# Mutations at the interface of a YyaC minibinder

The target was the spore protease YyaC from Eubacteriales.

Target sequence: MYLAKINYKKENVAQVLSSILKDVVDENTVVVCIGTDRAIGDALGPLVGTMLKNSDFKYPVYGTLDNPIHALNIYESIEKIKKTHPKGTFLAIDACLGSKNSIGNIQIRKGPILPGKGVGKKLPQIGSYSIVGIVDKIDENNRFSFNNVRLSFILELAETIALSLLLST

Starting binder: MTDEENRAFIQELHDLLYEKFPNSPFFSFVADQIVELNPPPEDLRRVIQYSIRMAARKKGDAAKEFIRRAKRILARVERAMQ

Folding the sequences together gives this model.
């Protein structure tokens, strides 16, 4: 199920992830980053997308701070992306909630992002592969909030994911 | 470091980010978030470090000047934390 599951604070984590991503990324790869900057914890995807766009990353990237893919536009965005890339191998990137012990874990999977990313919003299936970062624990009051996410943490997590993709090419 | 000092460093970094990178979605995000979140000194220090690393990937005089001035802010923050 998981191709990788590693905490961003581990030594050489970007290099370890990149070695796995070399078997994921190919000439048809299209990166789709999901989230918004309206809550700091949900900014992981757009931060990764923006970092990749600002780099020498050579594959198409969708979902950035300027042009986010979020609940209000996700169905339309994915339809357009699939039309633009009919042979695309989609790599979806998003933030998730998890257990306290899983905070900071980066998880690479074959298949789309798992449903149940907090409050029961419907997400269309996107991704032949997925990368998720666990950014906060599930709220004891059954609310997701991202209220305890530090700016430095989300930046470090996003950078680790972006660097792992850059190193994979 | 006092809360007042920390807030002054936050404002200094915010102003520098907008001065040097007024059209960057990444640096605008950082600038807005440090003001909104009011990070404690250790977080602010790490944010400055990451901003310097991201600026180092850019070319041009604005990035070079940001790095020089951000390194001075970083040094002052680190000294105030001791």
């Amino acid at each position: 199920m998981y191709l990788a599951k590693i905490n961003y604070k581990k030594e050489n984590v970007a290099q370890v992830l990149s070695s796995i991503l070399k078997d994921v990324v190919d000439e048809n790869t299209v990166v789709v980053c999901i989230g918004t900057d309206r809550a700091i914890g949900d900014a992981l995807g757009p931060l990764v997308g923006t970092m990749l766009k600002n780099s020498d990353f050579k594959y198409p990237v969708y979902g950035t701070l300027d042009n986010p893919i979020h609940a209000l536009n996700i169905y339309e965005s994915i339809e357009k992306i699939k039309k633009t890339h009919p042979k695309g191998t989609f790599l979806a990137i998003d933030a998730c909630l998890g257990s306290k012990n899983s905070i900071g874990n980066i998880q690479i999977r074959k298949g789309p992002i798992l449903p149940g990313k907090g409050v029961g919003k419907k997400l269309p299936q996107i991704g032949s592969y997925s990368i998720v970062g666990i950014v906060d624990k599930i709220d004891e009051n059954n609310r997701f909030s991202f209220n305890n996410v530090r700016l430095s943490f989300i930046l470090e997590l996003a950078e680790t994911i972006a660097l792992s993709l850059l190193l994979s090419t | 470091m006092t809360d007042e000092e920390n807030r002054a460093f936050i404002q200094e970094l915010h102003d520098l980010l907008y001065e040097k990178f007024p059209n960057s979605p990444f640096f605008s995000f950082v600038a807005d978030q440090i003001v909104e979140l009011n990070p404690p000194p250790e977080d602010l220090r790490r944010v400055i470090q990451y901003s310097i690393r991201m600026a180092a990937r850019k070319k041009g005089d604005a990035a070079k000047e940001f790095i020089r001035r951000a390194k001075r802010i970083l040094a002052r923050v680190e000294r105030a934390m001791q």

All complexes were modelled, and all binding outcomes are predictions from those models, not measurements.

## The contact faces of helices 2 and 3

Carrying F29L+R53P, the binder was predicted to bind far worse than the starting design, which remained the current lead. Its F29 had rested against target D37, I40, A43, L47, L65 and L151, while its R53 had formed a salt bridge with target E159. The variant could not be placed reliably. Leucine may have underfilled that largely hydrophobic patch, and proline may have distorted helix 3.

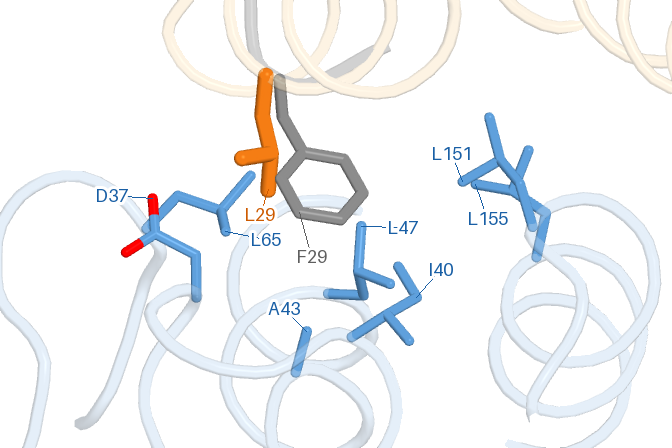
F29L overlaid on the earlier pose near target I40, L47 and L65, with the old side chain gray, the new one orange and target residues blue. Each close-up shows one of several predicted models, with close polar atoms joined by dashes; the description keeps to bonds found in a majority of the models.

Next came F26V, and the computed verdict was neutral. Phenylalanine had touched target L47, M51 and L155, whereas valine reached only T50. Contacts shifted elsewhere, with binder F29 picking up target L155, perhaps in compensation. The mutation was not kept.

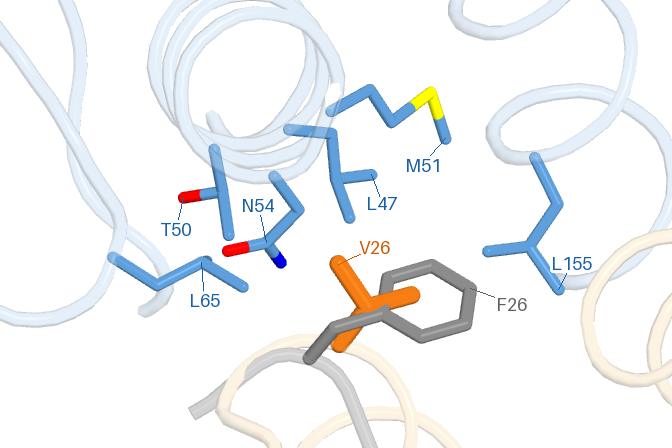
F26V beside target L47, T50, M51 and L155.

D43N+R53L seemed to diminish predicted affinity sharply and was dropped. Binder D43 had lain against target R150 and hydrogen-bonded to S152, but the variant had no dependable binding mode. Both mutations removed a charge facing an opposite one on the target, R150 or E159, so either could have been responsible.

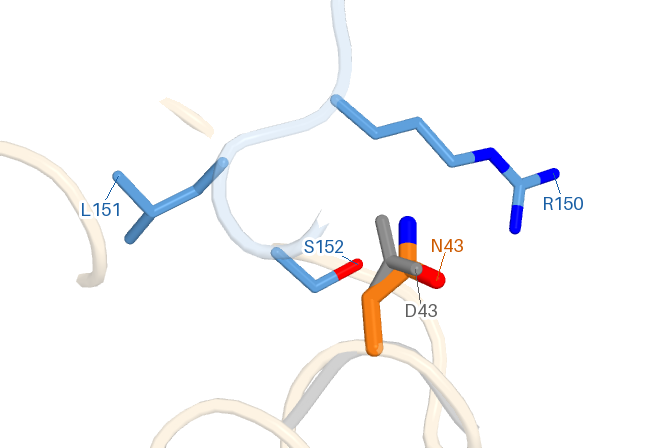
D43N overlaid on the earlier pose near target R150, L151 and S152.

## The connecting loop and its flanking helices

The predicted affinity of Y18K+P40D came out ahead, making this variant the current lead. In the binder's loop, P40 had only grazed target R150, whereas aspartate formed a salt bridge with it. Position 18, in helix 1, made no lasting target contact before or after. The bridge was a plausible contributor, but neither mutation was tested alone.

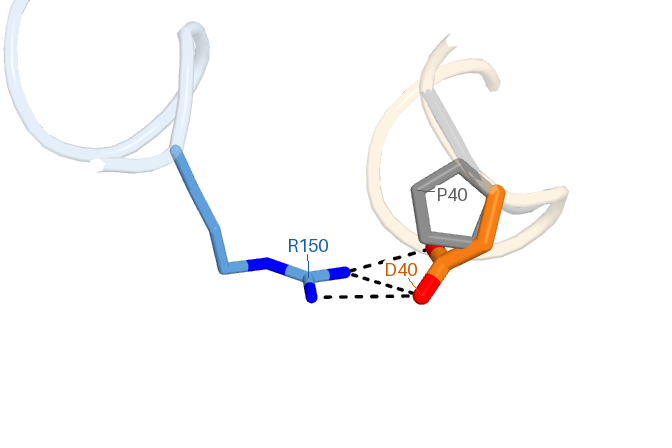
P40D beside target R150.

For Q33Y+L37W, the model expected binding to fall steeply, and the current lead stood. Both original helix 2 residues had leaned on target I40 and L151. With two bulky aromatics in their place, no convincing complex emerged, possibly for lack of room.

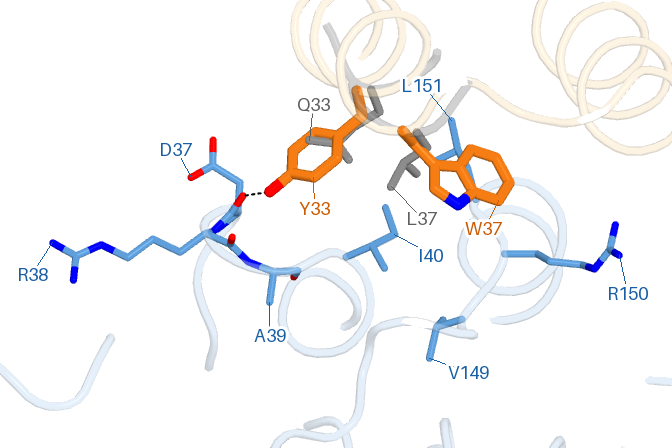
Q33Y+L37W near target I40, R150 and L151.

In the D40P+Y50F variant, the modelled interaction was strengthened, and it became the current lead. Restoring proline traded the salt bridge for simple contact with target R150. On helix 3, phenylalanine kept tyrosine's contacts with target M51, L155 and E159 but lost its hydrogen bond to the L155 backbone. Binder F29 also lost target L151. These losses did not explain the gain, though a ring without a hydroxyl may have been easier to bury.

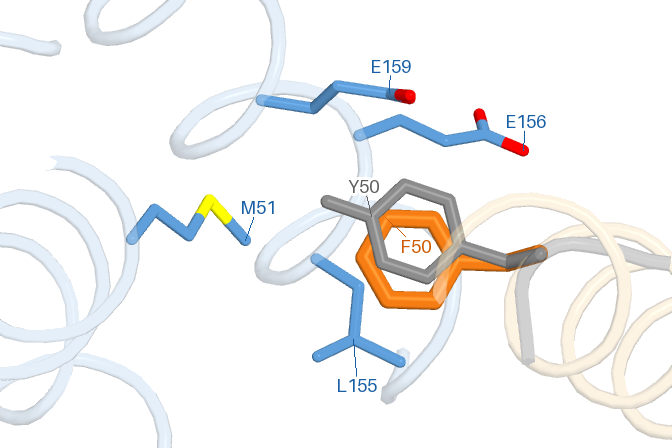
Y50F among target M51, L155, E156 and E159.

## Around target R150 and S152

Carrying D43W, the binder was predicted to bind far worse than the current lead. Aspartate had hydrogen-bonded to both the side chain and backbone of target S152, while tryptophan merely lay against R150. Binder V47 also lost target L155, among other shifts. This rejected single mutation suggested that the site needed a compact hydrogen-bond acceptor.

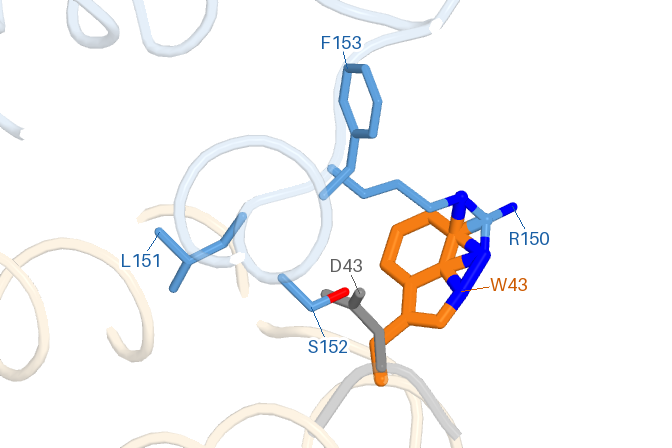
D43W beside target R150 and S152.

For I34E+D43G, the computed verdict was a heavy loss, and neither mutation was kept. Glutamate on helix 2 made fuller contact with target L151 than isoleucine had, but put a charge beside a hydrophobic side chain. Glycine gave up the target R150 contact and the S152 hydrogen bonds, and may also have loosened helix 3.

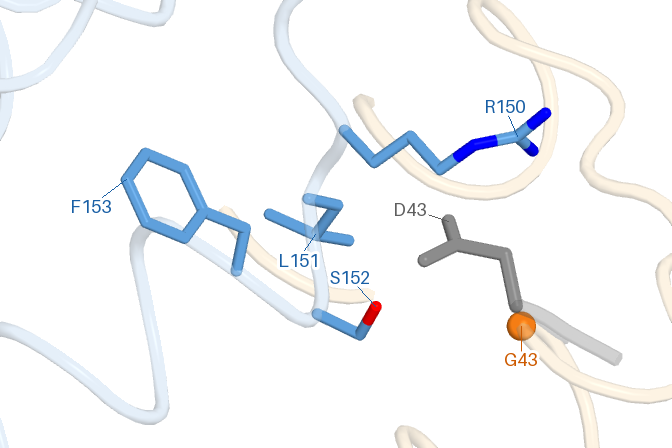
D43G near target R150, L151 and S152.

## The patch around target I40

F29G+R46K seemed to reduce predicted affinity drastically and was discarded. Glycine removed the ring that had covered target I40, A43, L47 and L65, and the binder's placement became uncertain. Lysine retained the charge that binder R46 had used to pair with target E156, making the missing ring the likelier, though unproven, cause.

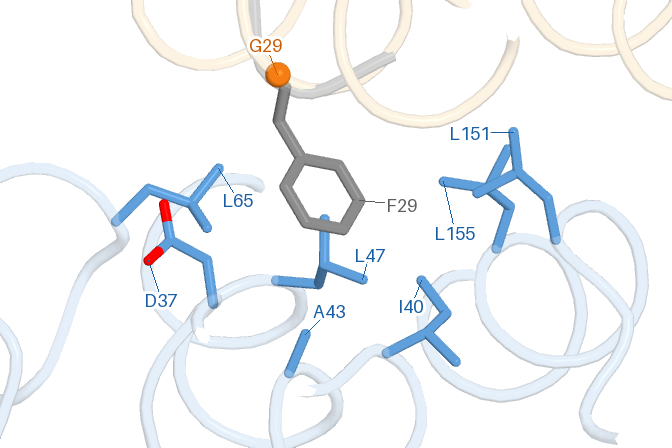
F29G overlaid on the earlier pose near target I40, A43, L47 and L65.

The predicted affinity of F29N+L37F came out far behind the current lead, which stayed in place. Again the model found no trustworthy arrangement. Polar asparagine probably suited the phenylalanine's hydrophobic patch poorly, although the new ring at binder position 37 could also have disturbed packing against target I40 and L151.

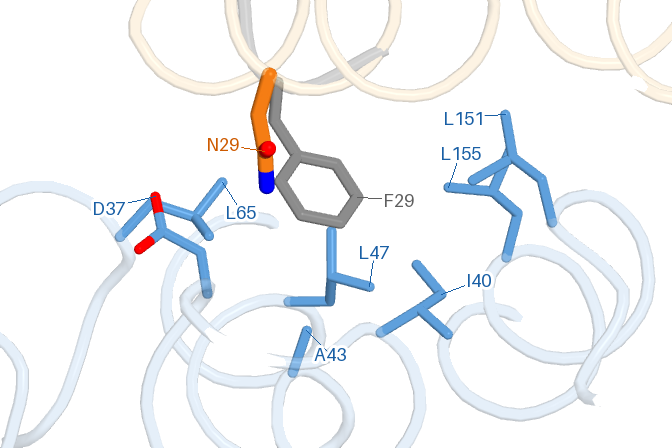
F29N overlaid on the earlier pose near target I40, A43, L47 and L65.

For L37R+D43L, the model expected binding to fall a long way, and the pair was dropped. Arginine kept target I40 but lost L151. Leucine at binder position 43 still touched target R150 but could not hydrogen-bond to S152, echoing D43W without isolating the cause.

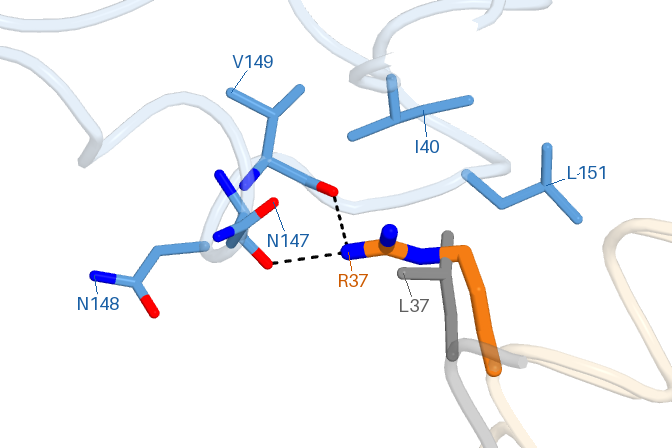
L37R near target I40 and L151.

## Around target M51, L151 and L155

In the F50W+R57K variant, the modelled interaction was weakened, so the current lead stood. Tryptophan kept target L155 and hydrogen-bonded to E159, while lysine turned a glancing contact with E159 into a salt bridge. However, binder position 50 lost target M51, and binder V47 lost target L155. The polar gains apparently did not repay the lost hydrophobic packing.

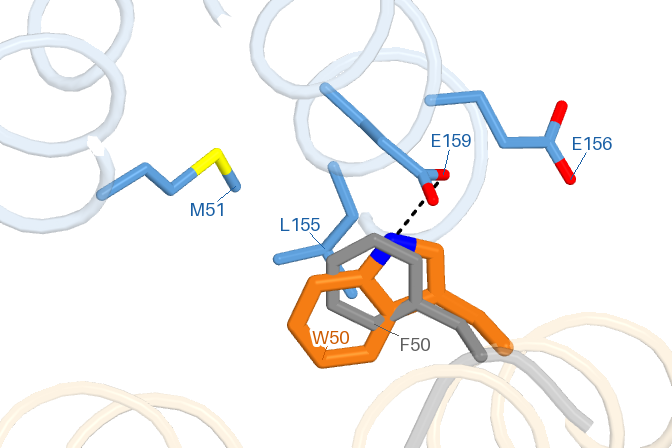
F50W among target M51, L155 and E159.

Carrying L37Y+P40D, the binder was predicted to bind much like the current lead, and the pair was not retained. Aspartate restored the salt bridge to target R150. Tyrosine held target I40 but lost L151, while binder F29 and Q33 both slipped off I40. These effects may have cancelled, or each may have been small.

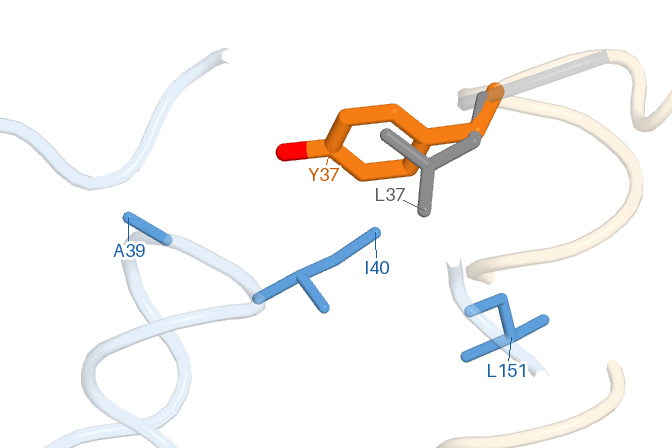
L37Y beside target A39, I40 and L151.

F26L followed, and the computed verdict was a gain, making it the current lead. Phenylalanine had by then been touching target L47, T50 and M51, and leucine kept only M51. Elsewhere, binder F29 gained target L155, and binder R46 hydrogen-bonded to target Y8. Binder D43 formed a salt bridge with target R150 while losing its bond to the S152 backbone. Since valine had been neutral, shrinkage alone seemed insufficient, and leucine's shape may have let the surrounding interface settle better.

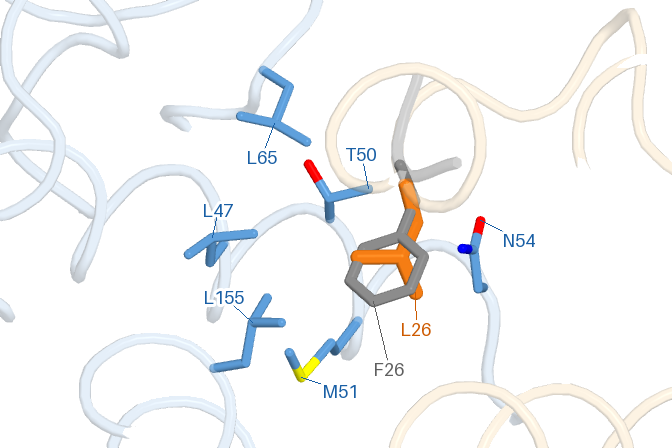
F26L among target L47, T50, M51 and L155.

V47I+M54V seemed to leave predicted affinity intact and was not carried forward. On helix 3, isoleucine kept valine's contacts with target L151, S152 and L155, while the shorter residue at position 54 lost target M51 and E159. Either the methionine contributed little or the isoleucine made up for it.

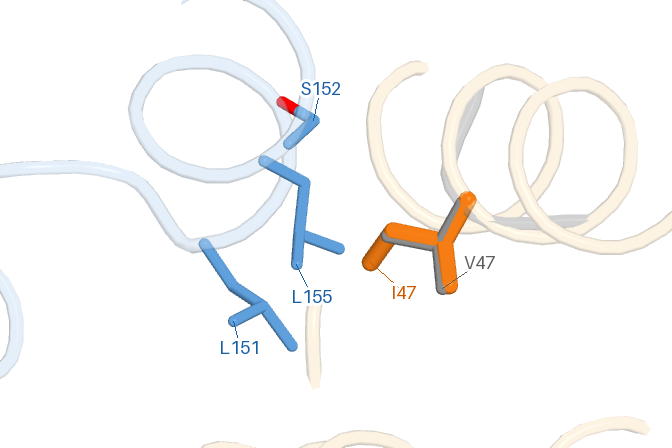
V47I against target L151, S152 and L155.

The predicted affinity of P40E+V47L came out about even, leaving the current lead unchanged. Despite its charge, glutamate made no sustained contact with target R150, which proline had touched. Leucine kept target L151 and S152 but lost L155. Binder F29 and L37 gained target L151 as F29 left I40 and A43, suggesting some room to repack.

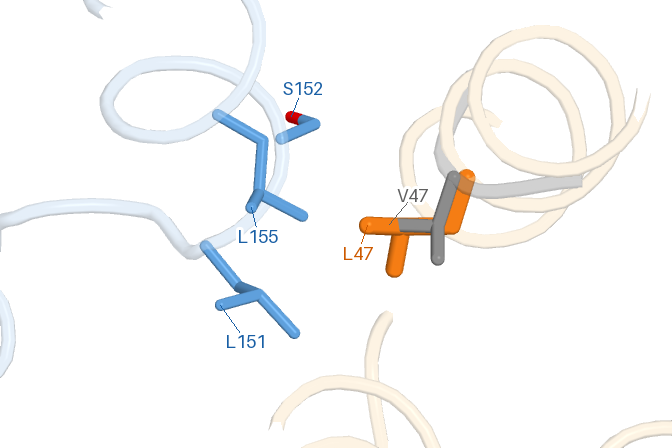
V47L near target L151, S152 and L155.

For V30I+R57V, the model expected binding to hold, and the pair was not adopted. Isoleucine on helix 2 met target L155 as valine had, although binder F29 lost that contact. Binder position 57 went from brushing target L163 and L166 to brushing N54, consistent with a peripheral role.

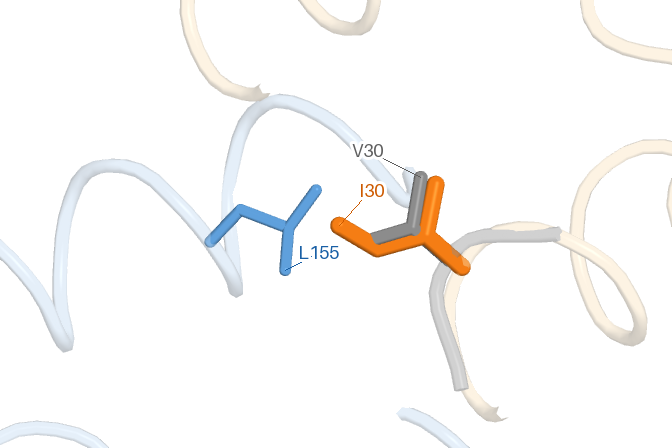
V30I beside target L155.

## The whole interface

The best design carried Y18K+F26L+Y50F. It had a confidently modelled interface and was predicted to bind far better than the start.

Final binder: MTDEENRAFIQELHDLLKEKFPNSPLFSFVADQIVELNPPPEDLRRVIQFSIRMAARKKGDAAKEFIRRAKRILARVERAMQ

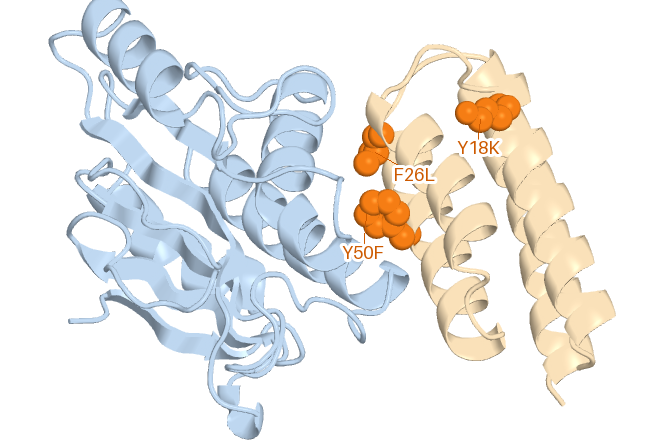
The final complex, with the target pale blue, the binder pale orange and the side chains changed by Y18K+F26L+Y50F as orange spheres.

The predictions favored a hydrophobic center with polar anchors at its edge. At the center, they favored binder F29 over target I40, A43, L47 and L65, leucine at binder position 26 against target M51, and phenylalanine at binder position 50 against target M51 and L155. Of these, only position 26 was tested alone. At the edge, the best-supported anchor was binder D43, facing target R150 and S152. Binder R46 and R53 paired with target E156 and E159, though their separate worth was unresolved.

Modest aliphatic swaps at binder positions 30 and 47 appeared tolerated, and a salt bridge from position 40 seemed optional. The predictions argued against replacing binder D43 or putting a smaller or polar residue at position 29, since every such variant fared far worse. On the evidence of paired mutations only, they also disfavored losing binder R53, tryptophan at position 50, and large aromatics at positions 33 and 37 together.